# Editing a minibinder against a GyrI-like protein

The target was a GyrI-like small molecule binding domain-containing protein from Actinomycetota.

Target sequence: MKMRPLEPPEDIQKMAESGGAGIKTVPAREVAYLVHKGPHSGLQDSFLKLMRWISENGYELMGPGEAVFHNDTITVKSEDDLITELRFPVRKKE

Starting binder sequence: MSREQIMEMVRAFIFMLADPRFYERTKGRDLSEEEKEEEMEKLEEEMEEVWEEGEERLEELAEEKGEDPEDAEFTEDDLEEVIDDLEAFWLSLQ

Structure prediction before any mutation:
Amino acid sequence: MKMRPLEPPEDIQKMAESGGAGIKTVPAREVAYLVHKGPHSGLQDSFLKLMRWISENGYELMGPGEAVFHNDTITVKSEDDLITELRFPVRKKE
Amino acid sequence: MSREQIMEMVRAFIFMLADPRFYERTKGRDLSEEEKEEEMEKLEEEMEEVWEEGEERLEELAEEKGEDPEDAEFTEDDLEEVIDDLEAFWLSLQ
Repeated sequence: MKMRPLEPPEDIQKMAESGGAGIKTVPAREVAYLVHKGPHSGLQDSFLKLMRWISENGYELMGPGEAVFHNDTITVKSEDDLITELRFPVRKKE
Repeated sequence: MSREQIMEMVRAFIFMLADPRFYERTKGRDLSEEEKEEEMEKLEEEMEEVWEEGEERLEELAEEKGEDPEDAEFTEDDLEEVIDDLEAFWLSLQ
């Protein structure tokens, strides 16, 4: 998906502007996630479930979340078969 | 939850749903780059309107509790109500 409404992080913008390909190592960090099966119209409920889980397990958000589309409405027979993964970087509260 | 904490969750909701919304509006359309930019601008305006509506919903909830919005305490149920209302509001803008 290349049509994000948000600007990419600054380091990603620099890479795109240079036109160079490369490999980098990124630090591992914990990501809270939830895999949503079904129409995008149900994503608000999945968002709320994920936020509740994060809170109940003593985590706090560390940054913007993202939605990863594992398939799309062009390739599936039904919106019920759409798979969307919600992700938030988190850390455990002290 | 404070007003600040709820509005951070509202921000997370808005940004999480932005990509799916943009995808749904542009899928299967043969849009020029200018037309895609116009759709992005419309989405960004909607995102700001949803943010502002979230602020208004919290003021209304605080008033219902007899509290000052700056000092009010909100529950997870209040967050769920706000997010559900904002989803309906956002869909009405399309």

All structures and binding outcomes here were computed predictions, untested by experiment.

## Candidate 1: E87->L

E87->L likely made the binder looser than the template, meaning the best design so far, here the starting sequence. In the binder's third helix, E87 had rested against target Q44. With leucine, the complex could not be modelled reliably, so the contacts offered no explanation, although a hydrocarbon side chain may have suited that polar neighbour poorly. The edit was dropped.

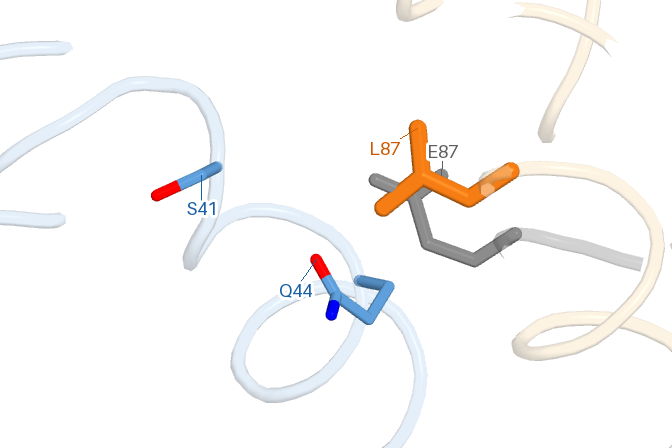
E87->L, with the old side chain in gray, the new one in orange, and target S41 and Q44 in blue. Throughout, dashed lines are the polar contacts of just the one model drawn; the description keeps to bonds found in a majority of the models.

## Candidate 2: D84->H

For D84->H, the prediction was essentially no change from the template. In helix 3, D84 had sat near another negative charge, target D45. Histidine replaced that pairing with a hydrogen bond and also touched target L48, while target H40 exchanged its contact with binder P20 for one with Y23. The apparently better chemistry brought no clear benefit, and D84 stayed.

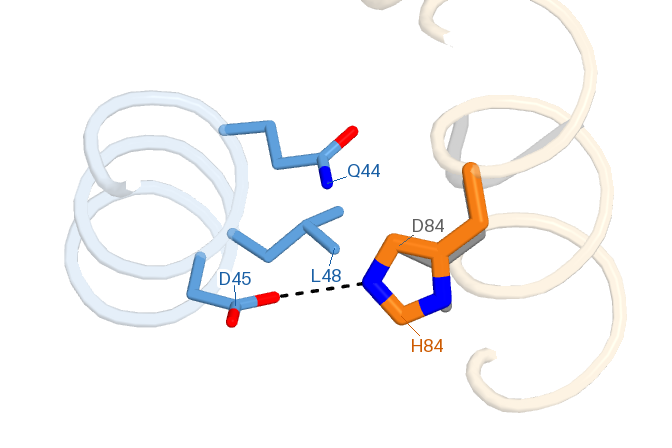
D84->H beside target Q44, D45 and L48.

## Candidate 3: A12->S, E44->K and I83->L

Predicted affinity for A12->S, E44->K and I83->L together showed a decline from the template. Binder A12, in helix 1, had nestled against target F47 and F88, and I83, in helix 3, against target F47 and L48. Binder E44, in helix 2, had no stable target contact.

The edited binder had no dependable placement. A serine hydroxyl may have been unwelcome between aromatic rings, but no edit was isolated, and all were discarded.

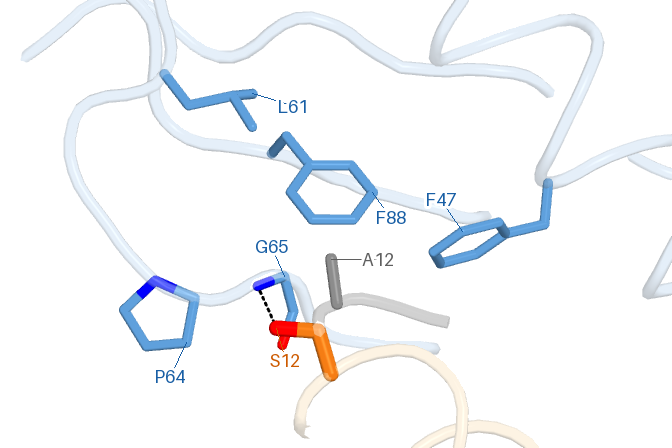
A12->S among target F47, L61, P64, G65 and F88.

## Candidate 4: E76->I

When E76->I was introduced, the modelled complex became much tighter. In helix 3, E76 had hydrogen-bonded to target S55 but lay near the like charge of target E56. Isoleucine instead packed against target M51 and R52, suggesting that nonpolar contact and relief from repulsion outweighed the hydrogen bond.

The binder also shifted. Its D77 formed a salt bridge with target R52, its W51 reached target M3, and its M16 left target G65, E66 and F88 while gaining L43. This candidate became the template.

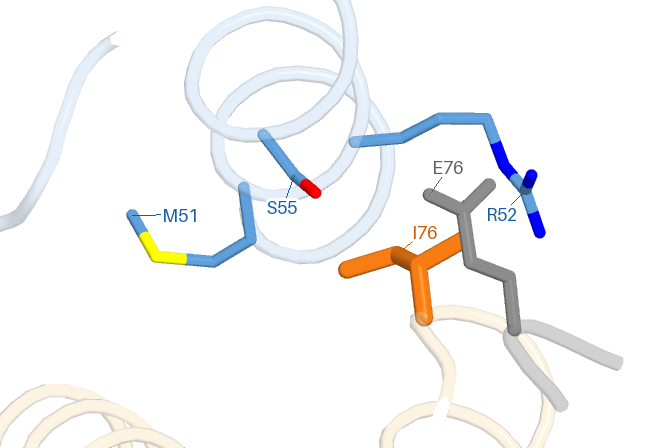
E76->I beside target M51, R52 and S55.

## Candidate 5: E8->R

With E8->R, predicted affinity rose sharply. In helix 1, E8 had only grazed target L61, a strand residue. Arginine lay against it and hydrogen-bonded to its backbone, probably helped by its longer reach and by donor groups that glutamate lacks.

Binder Q5 also engaged target E60 and the L61 backbone, and binder A12 met target P64. Binder R11 and F15 lost contact with target M3, as did binder L17 with target L43. R8 joined I76 in the template.

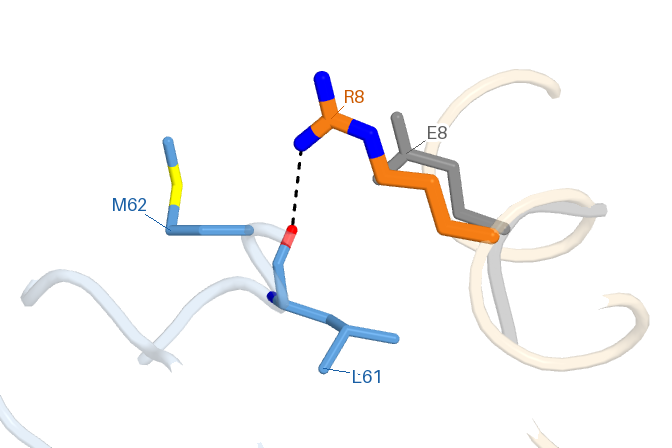
E8->R beside target L61 and M62.

## Candidate 6: I83->V

I83->V likely left the binder neither tighter nor looser than the template. Both residues at this helix 3 position touched target Q44, so the extra carbon of isoleucine appeared to add little. The template kept I83.

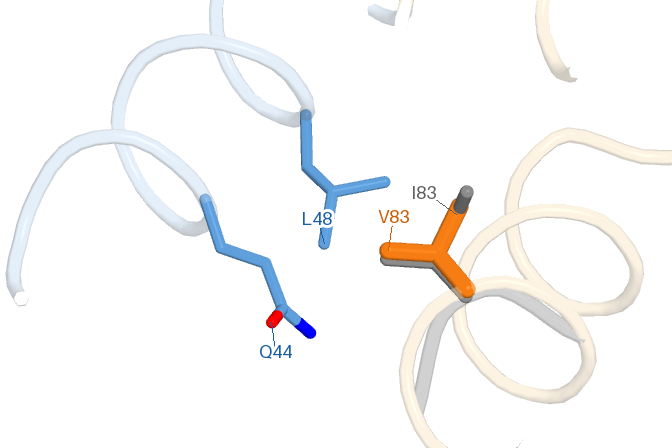
I83->V near target Q44 and L48.

## Candidate 7: R8->Y, E80->D and D84->Q

The combination of R8->Y, E80->D and D84->Q was a large predicted regression from the template. Tyrosine in helix 1 touched target L61 and G63 but lacked arginine's backbone hydrogen bond. In helix 3, the shorter D80 retained contact with target L48 but lost the salt bridge to R52, and Q84 merely brushed target Q44, to which D84 had been hydrogen-bonded. Binder A12 also lost target P64.

Losing several polar links at once plausibly explained the fall, though the blame could not be divided. None of the edits was kept.

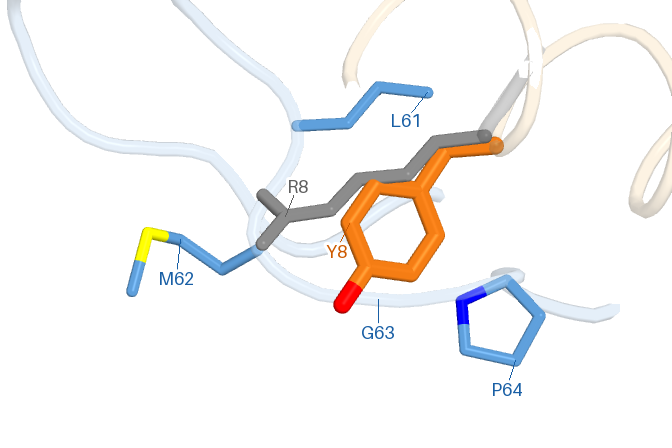
R8->Y beside target L61, M62, G63 and P64.

## Candidate 8: K27->E

Computed affinity for K27->E showed no real departure from the template. K27, in a binder loop, had no persistent partner, and glutamate only skimmed target T73. The position seemed too peripheral for a charge reversal to matter, and lysine remained.

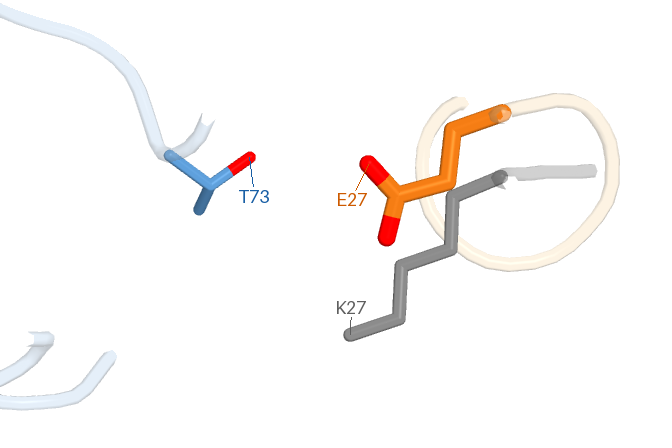
K27->E near target T73.

## Candidate 9: E80->R

When E80->R was introduced, the predicted complex was about as tight as before. This helix 3 position exchanged a salt bridge to target R52 for one to target D45, while still leaning on target L48. Either charge could find a partner, which may have made the trade an even one. E80 was retained.

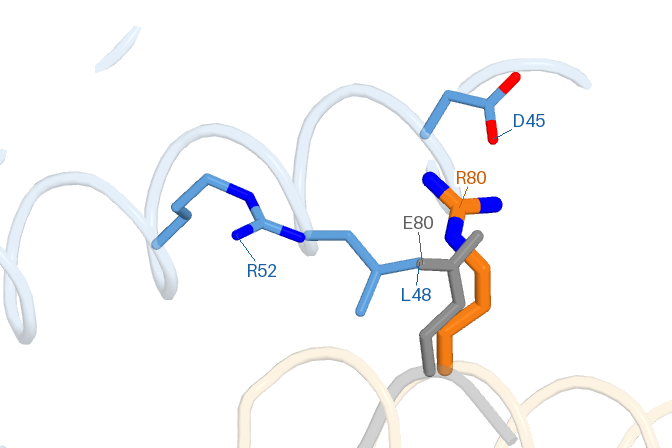
E80->R with target D45, L48 and R52.

## Candidate 10: Q5->Y

With Q5->Y, expected affinity stayed about where it was. In helix 1, tyrosine preserved glutamine's contact with target E60 and its hydrogen bond to the target L61 backbone, and added packing against that leucine.

Binder R8 gained a salt bridge to target E60, and binder M16 and L17 reached target F88 and L43, respectively, while binder I76 lost a contact with target S55. The added contacts did not translate into a better prediction, so Q5 stayed.

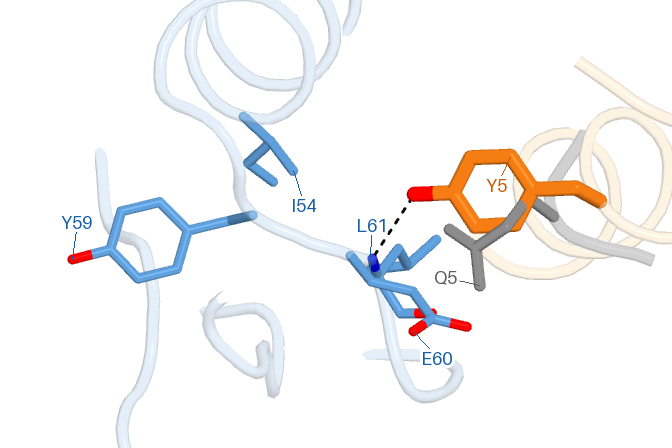
Q5->Y among target I54, Y59, E60 and L61.

## Candidate 11: Q5->A, R8->E and E80->Q

Together, Q5->A, R8->E and E80->Q likely made the binder far looser than the template. In helix 1, A5 had no lasting target contact and E8 scarcely reached target L61, so neither hydrogen bond to that backbone survived. In helix 3, Q80 still touched target L48 and replaced the salt bridge to R52 with a hydrogen bond.

Undoing E8->R, a large predicted gain on its own, was a likely contributor, though the other edits could have added to the loss. The template was unchanged.

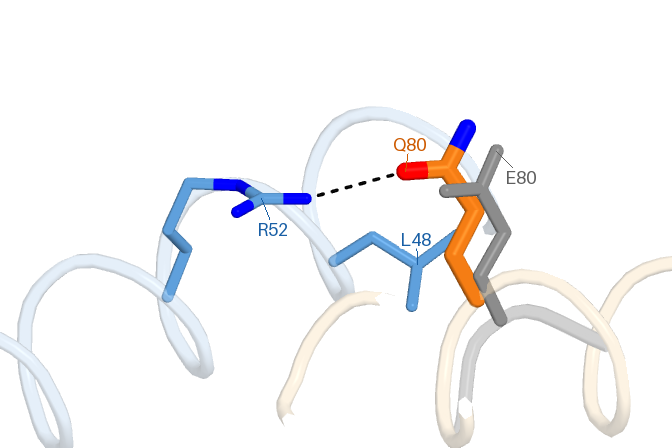
E80->Q beside target L48 and R52.

## Candidate 12: P20->V, Y23->R and D84->N

For P20->V, Y23->R and D84->N together, the prediction was an improvement on the template. In helix 1, valine kept proline's contacts with target H40 and F69. Binder Y23 had touched and hydrogen-bonded to target T73, whereas R23 lay against target F69. In helix 3, N84 preserved the hydrogen bond to target Q44.

Replacing proline may have eased the helix, arginine may have suited the aromatic ring, and asparagine removed a negative charge from the vicinity of target D45. None could be credited alone, and all three entered the template.

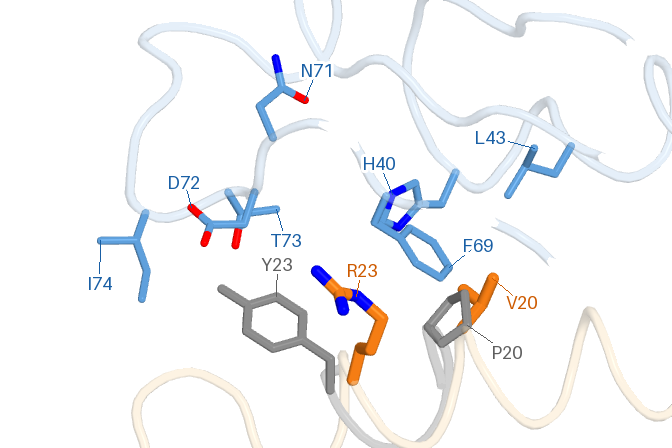
P20->V and Y23->R with target residues including H40, L43, F69 and T73.

## Candidate 13: I83->V

On the updated template, I83->V produced no appreciable departure in predicted affinity. I83 now reached from helix 3 to target Q44, F47 and L48, and valine kept all but F47. That contact appeared dispensable at this position, but with nothing gained, I83 stayed.

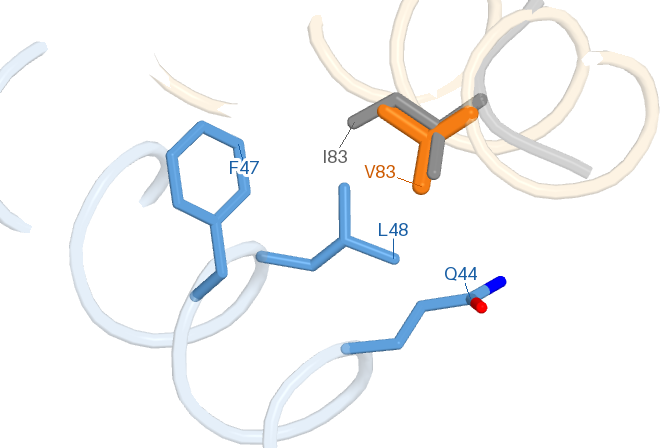
I83->V with target Q44, F47 and L48.

## Candidate 14: K27->E

When K27->E was introduced into this template, modelled binding was much the same. The loop lysine had made only glancing contact with target T73. Glutamate hydrogen-bonded to it and touched target D72 and I74, but repulsion from D72 may have offset those gains. The edit was set aside.

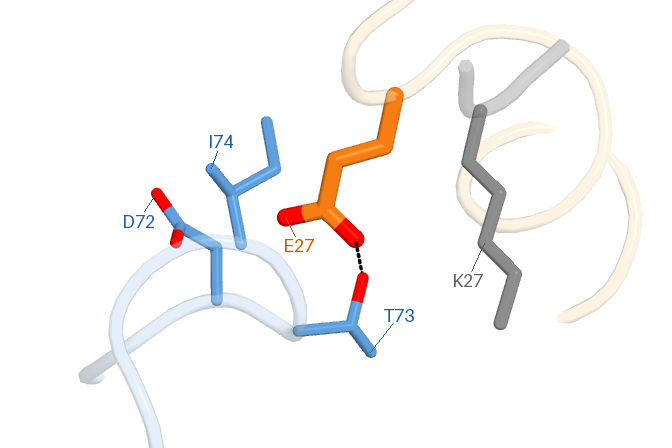
K27->E beside target D72, T73 and I74.

## Candidate 15: R3->Y

With R3->Y, computed affinity held roughly steady. Neither side chain, at the start of helix 1, engaged the target consistently, which probably explained the indifference to such different chemistry. R3 remained.

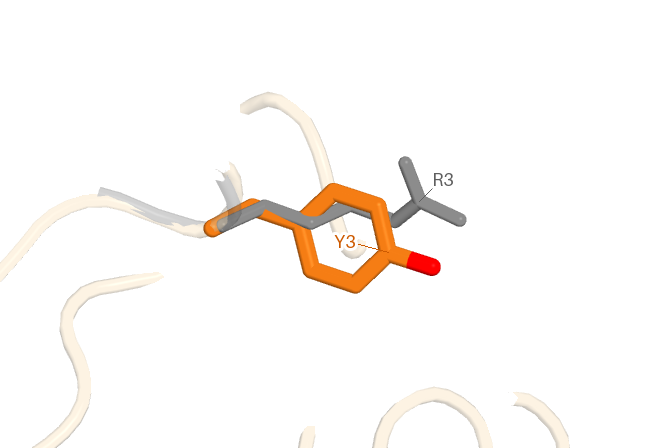
R3->Y, with no target residue close enough to be drawn.

## Candidate 16: L61->I

L61->I, at the binder's own position 61, likely made binding neither tighter nor looser. This was a conservative exchange in helix 2, and neither residue had a regular partner on the target. The template kept leucine.

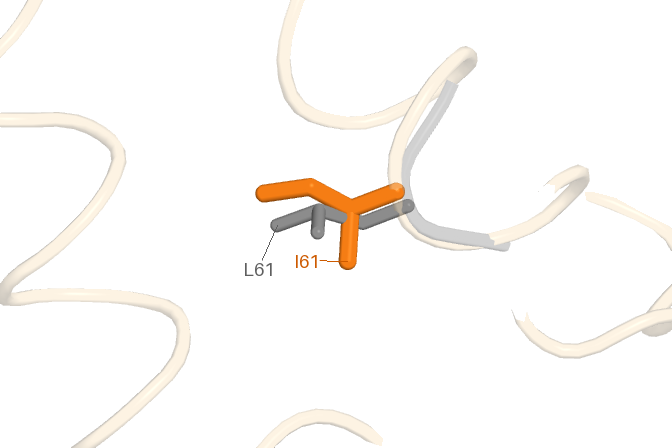
Binder L61->I, with no target residue near enough to appear.

## Candidate 17: M16->V

M16->V amounted to no clear predicted change from the template. Methionine had extended from helix 1 to target L43, F47 and L86, while the shorter valine reached only L86. The contacts did not explain why this loss cost so little. M16 was kept.

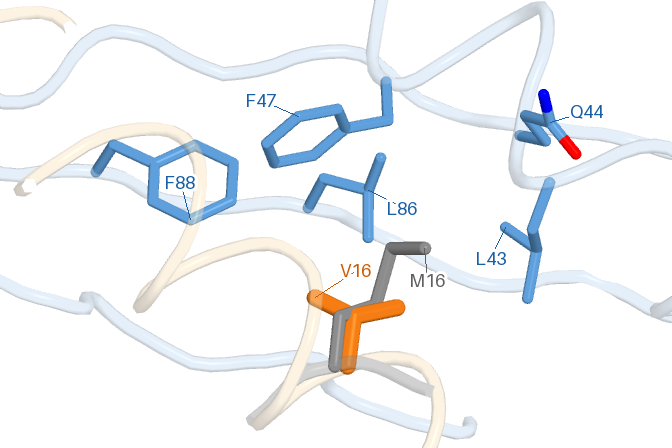
M16->V among target L43, Q44, F47, L86 and F88.

## Candidate 18: M16->L

Expected affinity for M16->L was about level with the template. Leucine preserved this helix 1 position's contacts with target L43, F47 and L86, and binder K27 gained contact with target I74. Together with valine, this suggested a site tolerant of different nonpolar shapes. The edit was not adopted.

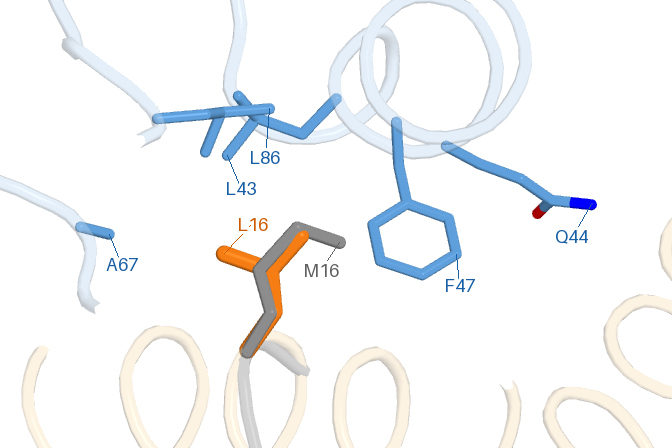
M16->L among target L43, Q44, F47, A67 and L86.

## The resulting design

The best design was candidate 12, which carried E8->R, P20->V, Y23->R, E76->I and D84->N. It was predicted to bind far better than the starting binder, with a confidently modelled interface.

Final binder sequence: MSREQIMRMVRAFIFMLADVRFRERTKGRDLSEEEKEEEMEKLEEEMEEVWEEGEERLEELAEEKGEDPEDAEFTIDDLEEVINDLEAFWLSLQ

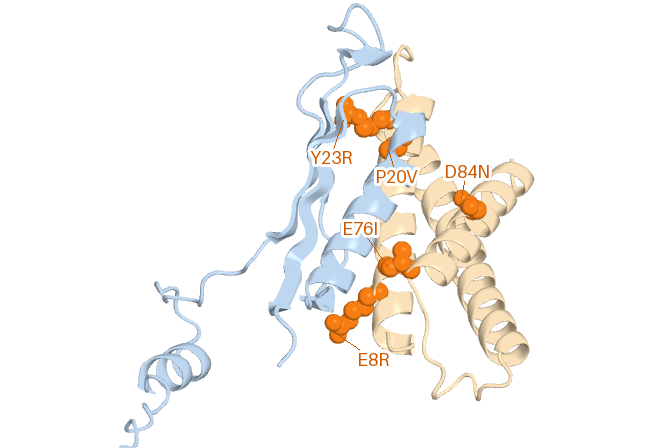
The final complex, with the target in pale blue, the binder in pale orange, and side chains that differ from the start as orange spheres.

## What this target wants from a binder

The predictions favored an interface carried by binder helices 1 and 3, with the largest gains at positions 8 and 76. Position 8 did best with arginine, a long hydrogen-bond donor that joined binder Q5 at the backbone of target L61. Position 76 did better with nonpolar isoleucine against target M51, R52 and S55 than with glutamate.

Binder M9, A12, F13, M16, L79 and I83 covered the target's hydrophobic surface around L43, F47, L48 and M51, with valine tolerated at 16 or 83. Binder V20 and R23 against target F69, and neutral N84 at target Q44, were favored as a set. Binder D77 paired with target R52, while position 80 accepted either charge. Edits at binder positions 3, 27 and 61 offered little.

The predictions argued against glutamate at binder positions 8 and 76, and against leucine at 87. Serine at 12, tyrosine at 8 and alanine at 5 also warranted caution, though each appeared only alongside other edits. Overall, the favored designs combined nonpolar cover of the target's helical face with hydrogen bonds to its strand backbone.